The target is a PemK/MazF family toxin of a type II toxin-antitoxin system from Campylobacterales.

Target sequence: MVGDIYYINMPYSDFTKSKGRPVLVFQSISKDDFLILPLTSNLSREGIKITTEDIADGSLKKDSVIIVPKLTAVDSSLIKGSKFIASLKEKSFLHVKKTLCEKLEC

Starting nanobody, numbered sequentially along the chain: QVQLVESGGGLVQVGGSLRLSCVVSGSVPGLKEMGWYRQAPGKRREMVADINEYGVTIYAGSVKGRFTISRDNAKKTSYLQMNNVKPEDTGVYYCRLREHPRYWGQGTQVTVSS

Predicted structure:
């Protein structure tokens, strides 16, 4: 879970549809709460670029950007209903943690 | 030193059941996530199931509803209950720890026959 990329279906505000989106699970806080970082294939987006060289297990279809400023809390039900995509290499996940800490001044 | 020992594999008929175990030994401060992966001949290793320290579980779509992951923290053991097995479940099953992501045990072979 932590350090892994999942395809999650996030509901829209109108509740009539959801949008599938790749996310990195950054941390599990409780039984109910996960912190995630969304991914985008828009390589001009500010964040951490990842490629197949950053993947330990599974596969990433496209080079992507981890949108580090968009740390978001989600309910664990969204993770339970998700599809596994890939795991980051340990070094790559540590880089994400360091980058986020720099922005948070921790 | 950490060791992972997978067991419980074997021959099982289509529609049957099998229970896999992974025992973690050695000095492991705080087991967080315990997972199961599998690898069929000529295929990449794939995630099957994962369980965290809060009991939150996730499954690969191909096994959801048929497989159940559980853990016994006192025994440092993860279990994979495989029900209604299919030929595509054939492979070597590995357990994994988040804290030791590079370590893979020998695995346990599961062979589904008709």
């Amino acid at each position: 879970m932590v350090g892994d990329i999942y395809y999650i279906n996030m509901p829209y505000s109108d509740f009539t549809k959801s949008k599938g989106r790749p996310v990195l699970v950054f941390q599990s806080i409780s039984k109910d709460d996960f912190l995630i970082l969304p991914l985008t294939s828009n390589l001009s987006r500010e964040g951490i670029k990842i490629t197949t060289e950053d993947i330990a297990d599974g596969s990433l279809k496209k080079d992507s950007v981890i949108i580090v400023p968009k740390l978001t809390a989600v309910d664990s039900s969204l993770i339970k209903g998700s599809k596994f995509i890939a795991s980051l290499k340990e070094k790559s996940f540590l880089h994400v943690k360091k980058t986020l800490c720099e922005k948070l001044e921790c | 030193q950490v060791q992972l020992v997978e067991s419980g594999g074997g021959l099982v008929q289509v529609g049957g059941s099998l229970r896999l175990s992974c025992v973690v030994s050695g000095s492991v401060p705080g087991l967080k996530e315990m997972g199961w992966y599998r690898q069929a001949p000529g295929k990449r290793r794939e995630m099957v199931a994962d369980i965290n320290e809060y009991g939150v579980t996730i499954y690969a779509g191909s096994v959801k509803g048929r497989f159940t992951i559980s853990r016994d923290n006192a025994k440092k053991t993860s279990y994979l209950q495989m029900n209604n097995v299919k030929p595509e479940d054939t492979g070597v099953y590995y357990c994994r720890l988040r804290e030791h992501p590079r370590y893979w045990g020998q695995g346990t072979q599961v062979t589904v026959s008709s």

Every structure and outcome here is a computed prediction, and none has been tested by experiment.

What does D50Y/I51L/N52W/Y54D do to affinity for the target? It is predicted to lower it sharply. In the binder's CDR2, D50 hydrogen-bonds to the backbone of target M1, I51 grazes that methionine, N52 touches it while bonding to target S28, and Y54 lies along target S28 to K31. The variant cannot be placed reliably. Bulky rings may crowd M1, but no single mutation can be blamed.

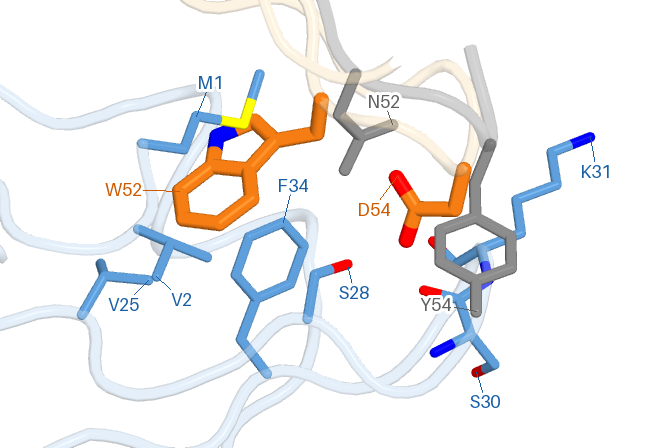
N52W and Y54D overlaid on the earlier pose near target M1, S28 and K31, with old side chains gray, new ones orange and target residues blue. Each close-up shows one of several predicted models, with close polar atoms joined by dashes; the discussion ignores those that don't recur across predictions.

Does R102K help, hurt, or make no difference? It is neutral in the prediction, so the starting design stays. The CDR3 arginine forms a salt bridge with target E90, whereas lysine finds no lasting partner. That bridge appears dispensable here.

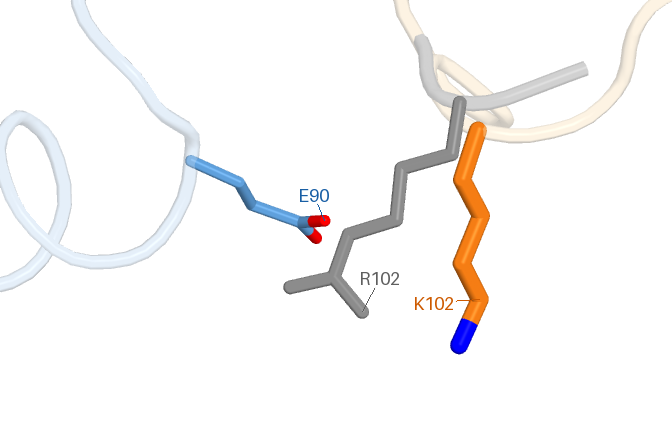
R102K beside target E90.

In what direction, if any, does Y54G move binding? Far downward, by prediction. Glycine removes the ring that rests against target S28, I29, S30 and K31, and no dependable pose remains. The lost surface probably matters, and added loop flexibility may too.

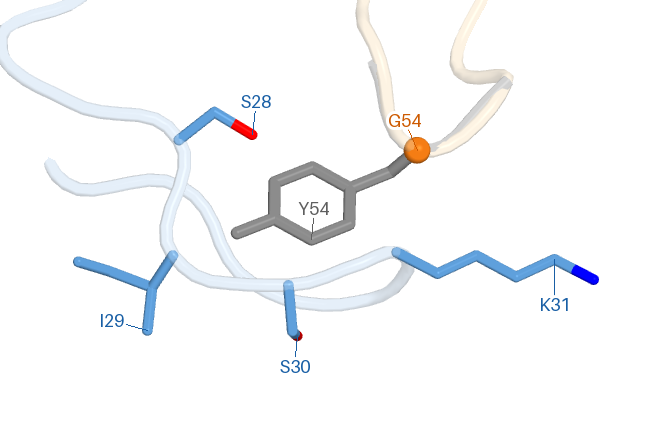
Y54G overlaid on the earlier pose, with target S28 to K31.

If we introduce Y54A/V56T/I58V/Y59V, does binding go down? Yes, predicted binding drops steeply, leaving the pose uncertain. Besides Y54, this alters binder V56, nestled among target M1, K31, F34, S76 and K80; I58, against target M1, Y6 and I79; and Y59, which brushes target S82. Smaller or more polar side chains plausibly cover this largely hydrophobic patch less well.

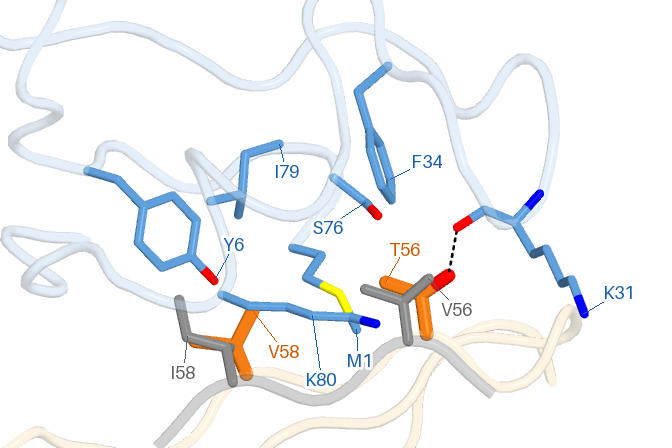
V56T and I58V among target M1, Y6, F34 and I79.

What does E33D do to affinity? It raises predicted affinity greatly, giving a new best design so far. Both acids at this CDR1 position touch target M1 and hydrogen-bond to the backbone of M1 and V2, so the contacts alone do not explain the gain. Aspartate is one carbon shorter and may hold the same bonds with less freedom to move.

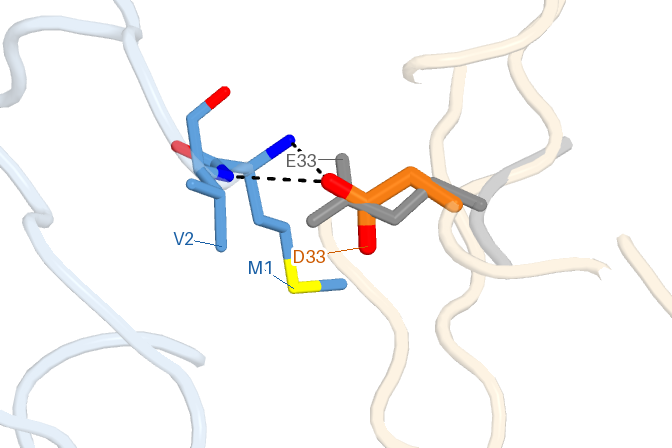
E33D beside target M1 and V2.

How would you rate T57A on this new background? It hurts badly in the prediction. Binder T57 only skims target M1 and K80, and alanine keeps the light touch on K80, while binder R98 gains a hydrogen bond to the backbone of target V2. These small changes do not account for so large a loss.

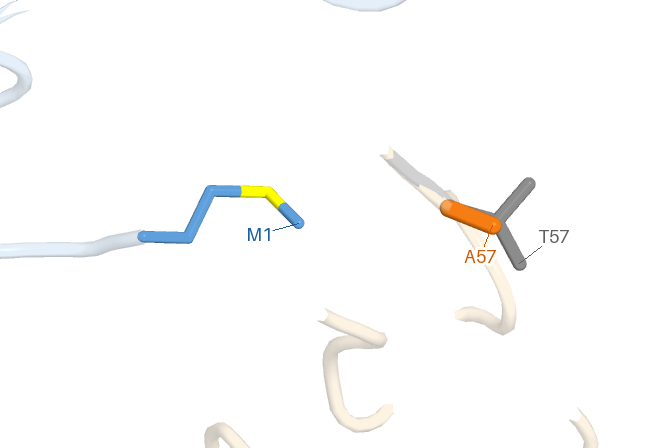
T57A near target M1.

Which way, if any, does D33L/D50G/Y54V/T57S shift binding? Steeply downward, as modelled, with no trustworthy placement. The binder loses both carboxylates that bond to the target's first residues, along with the Y54 ring and its hydrogen bond to the backbone of target I29. Any of these losses could outweigh the modest change at peripheral position 57.

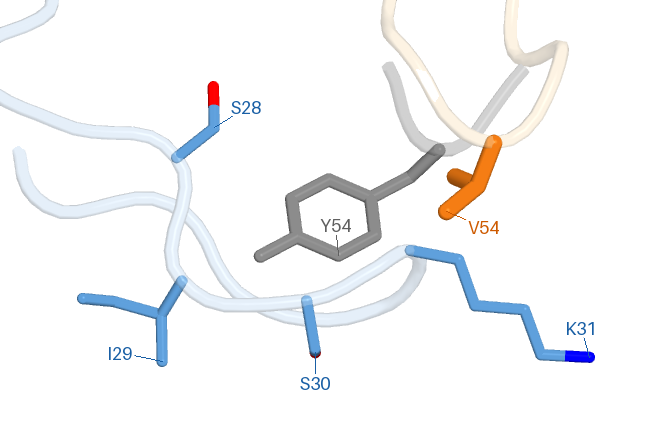
Y54V overlaid on the earlier pose, with target S28 to K31.

Does binding fall with Y54W? Yes, it is expected to fall a long way, and the complex no longer settles into a clear arrangement. Tryptophan is aromatic too, but its wider double ring may not fit where tyrosine lies against target S28 to K31.

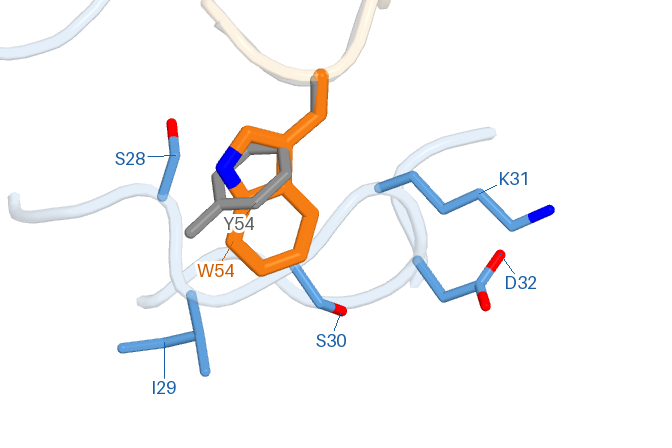
Y54W overlaid on the earlier pose, with target S28 to D32.

What happens to affinity with D50V/Y54F/I58T/R98G? Predicted affinity is about unchanged, and the mutations are not kept. Binder F54 covers the same target stretch without bonding to I29, V50 touches target M1 without bonding to it, T58 keeps target M1 and Y6 but loses I79, and G98 gives up target V2.

Meanwhile, in the binder's framework, Y37 gains a hydrogen bond to target D4, and R45 rests against target D57 and bonds backbone to backbone with G58. These gains may offset the losses, as may removing the D50 charge from beside target D4.

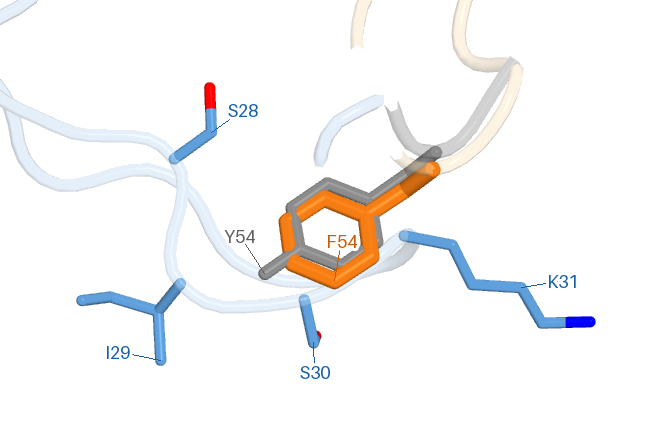
Y54F against target S28 to K31.

Is D50N helpful, harmful or neutral? Very harmful, according to the prediction, which yields no reliable pose. Asparagine removes the like-charge pairing with target D4, but may bond less well to the backbone of target M1, at the chain's normally positive amino end. Yet valine was tolerated in the previous round's combination, so the charge is not always required.

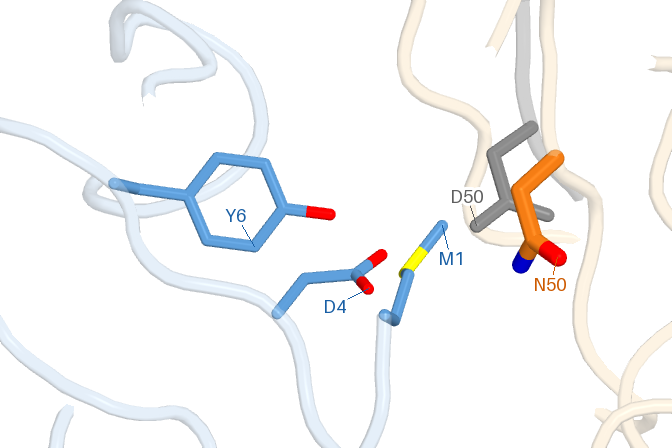
D50N near target M1, D4 and Y6.

In what direction, if any, does N52Y take binding? Far downward in the model, leaving the placement in doubt. The small binder asparagine sits directly against target M1, where a tyrosine ring probably lacks room.

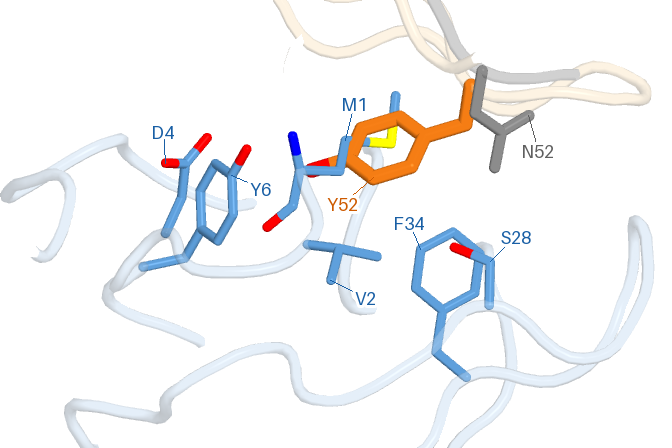
N52Y overlaid on the earlier pose, near target M1, S28 and F34.

If we make R98K, does binding go down? Yes, predicted binding drops, though less drastically. The CDR3 arginine leans on target V2, while lysine bonds to the V2 backbone and forms a salt bridge with target D4. However, binder R45 loses its bridge to target D57, so the local gain may come at a cost elsewhere.

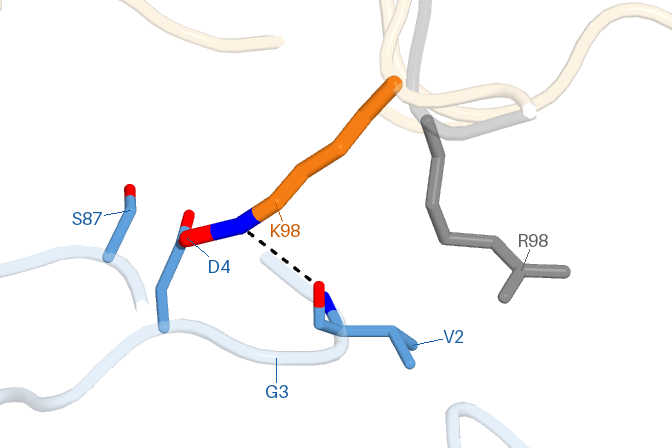
R98K with target V2, G3, D4 and S87.

What does D33V do to affinity? It lowers computed affinity greatly, and no convincing complex forms. Valine's side chain cannot accept hydrogen bonds from the backbone of target M1 and V2, which suggests that those bonds help anchor the binder.

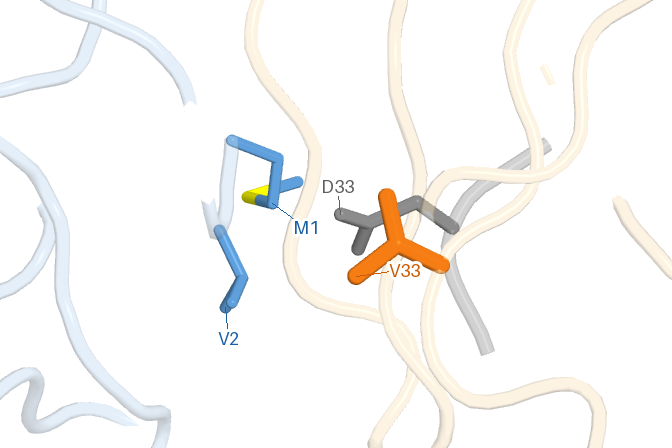
D33V beside target M1 and V2.

Does N52V/Y54D/V56W/I58F help, hurt, or do neither? It is predicted to hurt severely, with the pose unresolved. Large rings replace the compact binder side chains facing target F34, Y6 and I79, position 54 loses its ring, and position 52 loses its amide beside target M1. Crowding and lost contact are both plausible, and this round cannot separate them.

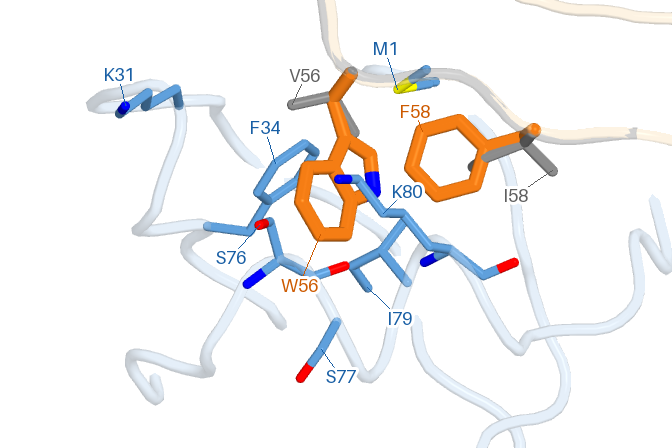
V56W and I58F overlaid on the earlier pose, near target M1, F34, I79 and K80.

Where, if anywhere, does I51L/Y54R/V56F/T57G move binding? Far downward by prediction, again without a credible pose. Binder positions 51 and 57 made only glancing contact, so suspicion falls on the other mutations. Arginine brings positive charge near target K31, and phenylalanine may overfill the valine's space by target S76 and K80.

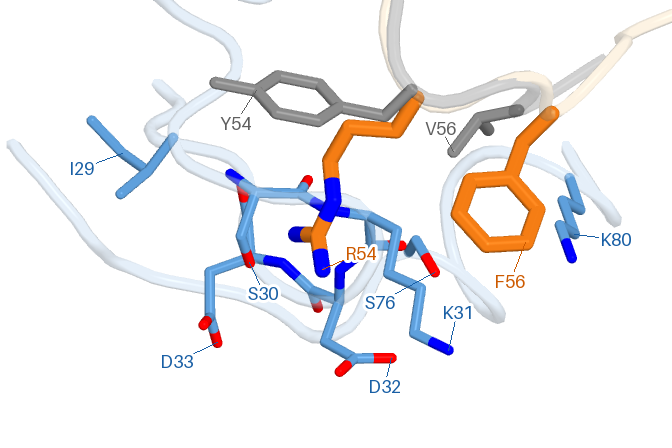
V56F and Y54R overlaid on the earlier pose, near target K31, S76 and K80.

Does binding drop with I58T alone? Yes, modelled binding drops sharply and the placement becomes unreliable. Threonine is shorter and more polar than isoleucine, and likely suits target M1, Y6 and I79 less well. It was tolerated within D50V/Y54F/I58T/R98G, so its companions there presumably compensated.

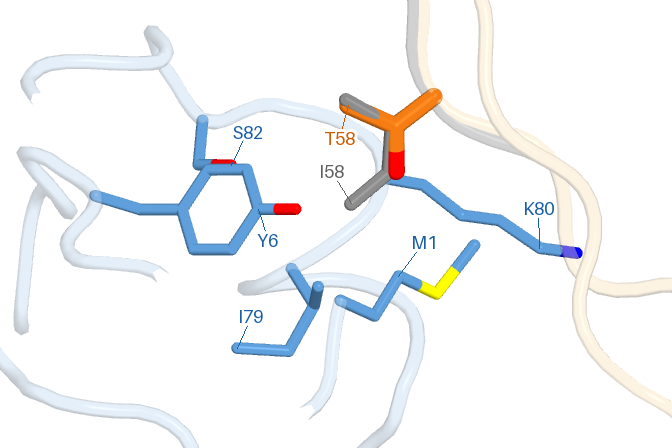
I58T overlaid on the earlier pose, near target M1, Y6 and I79.

What does R96N do to affinity? It raises predicted affinity and joins E33D in the best design so far. This CDR3 arginine, which bridged to target D57 in the starting design, by now only brushes target S87, and asparagine makes no lasting contact. The benefit may be indirect, since binder R98 now touches target G3 and hydrogen-bonds to the backbone of V2 and G3.

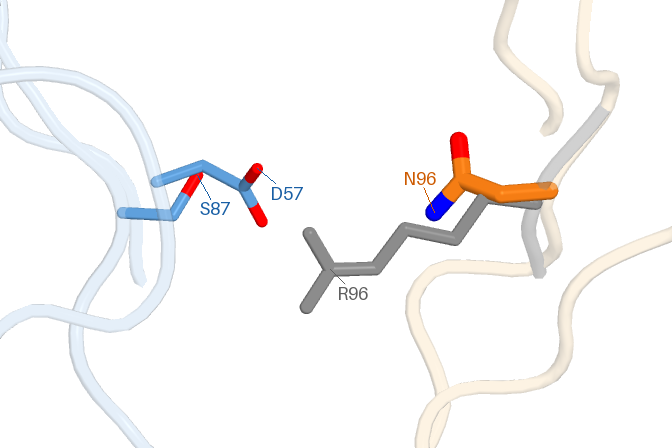
R96N near target D57 and S87.

How would you rate T57A/N96R/E99G/P101A? It helps in the prediction, and all four mutations are carried forward. The restored binder R96 now forms a salt bridge with target D4 and a hydrogen bond with S87. Binder R98 gains contact with target V2 and a bridge to E90, and binder K32 meets target Q27. In exchange, binder Y37 leaves target D57 and S87, and binder V56 leaves M1.

Positions 57, 99 and 101 still have little or no target contact. Glycine and the loss of proline may let CDR3 present its arginines differently, though no mutation can be credited alone.

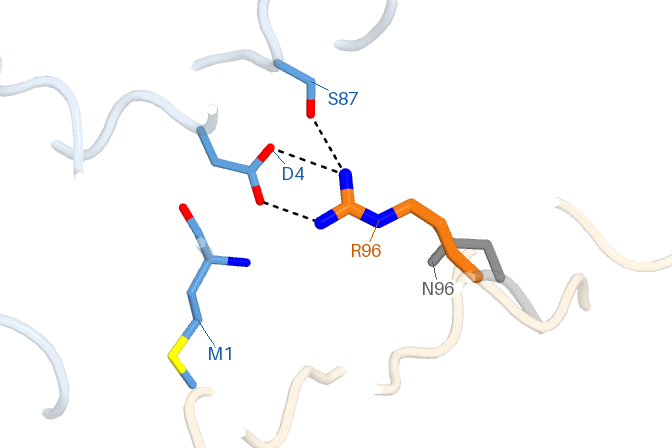
N96R with target M1, D4 and S87.

In what direction, if any, does A57T move binding? In none; predicted binding stays about level, and alanine is retained. Either residue just skims target M1 and K80. The earlier penalty for alanine therefore seems to depend on the rest of the binder.

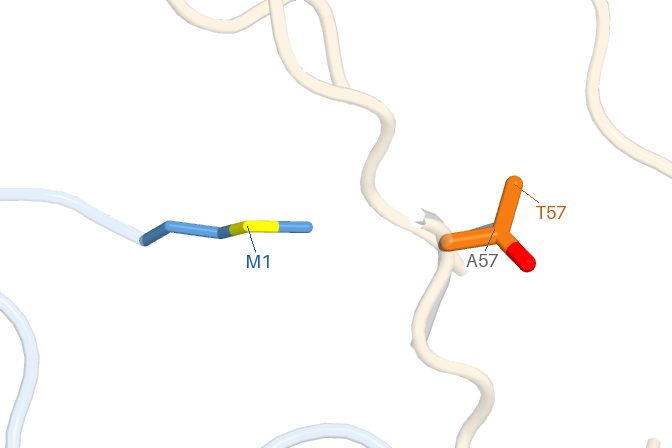
A57T near target M1.

The best design overall carries E33D/T57A/E99G/P101A. It is predicted to bind far better than the starting design, with a confidently modelled interface.

Final sequence: QVQLVESGGGLVQVGGSLRLSCVVSGSVPGLKDMGWYRQAPGKRREMVADINEYGVAIYAGSVKGRFTISRDNAKKTSYLQMNNVKPEDTGVYYCRLRGHARYWGQGTQVTVSS

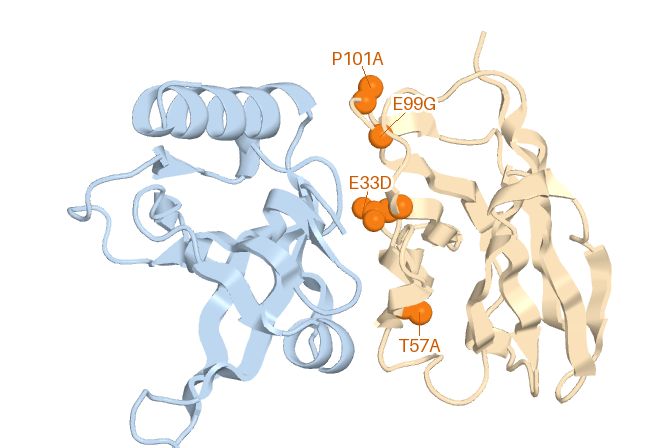
The final complex, with the target pale blue, the binder pale orange and side chains that differ from the start as orange spheres.

The predictions favor a binder that closely surrounds target M1 and V2. Aspartate at binder position 33 is the clearest gain, supported by D50 and a small N52. Position 54 prefers a single aromatic ring against target S28 to K31: tyrosine, or phenylalanine in one combination. Compact hydrophobic V56 and I58 suit the patch around target F34, Y6 and I79.

Around this core, the favored design pairs arginines with the target's acids: binder R96 with D4, R98 and R102 with E90, and R45 with D57. These pairings shift between designs, and more salt bridges do not always mean better predicted binding.

The predictions argue against a hydrophobic residue at 33, bulk at 52, and shrinking or enlarging the ring at 54. Large rings at 56 and 58 also fared poorly, though only combinations tested them. Changes at 50, 57, 58 and 96 are best judged in the context of the whole binder.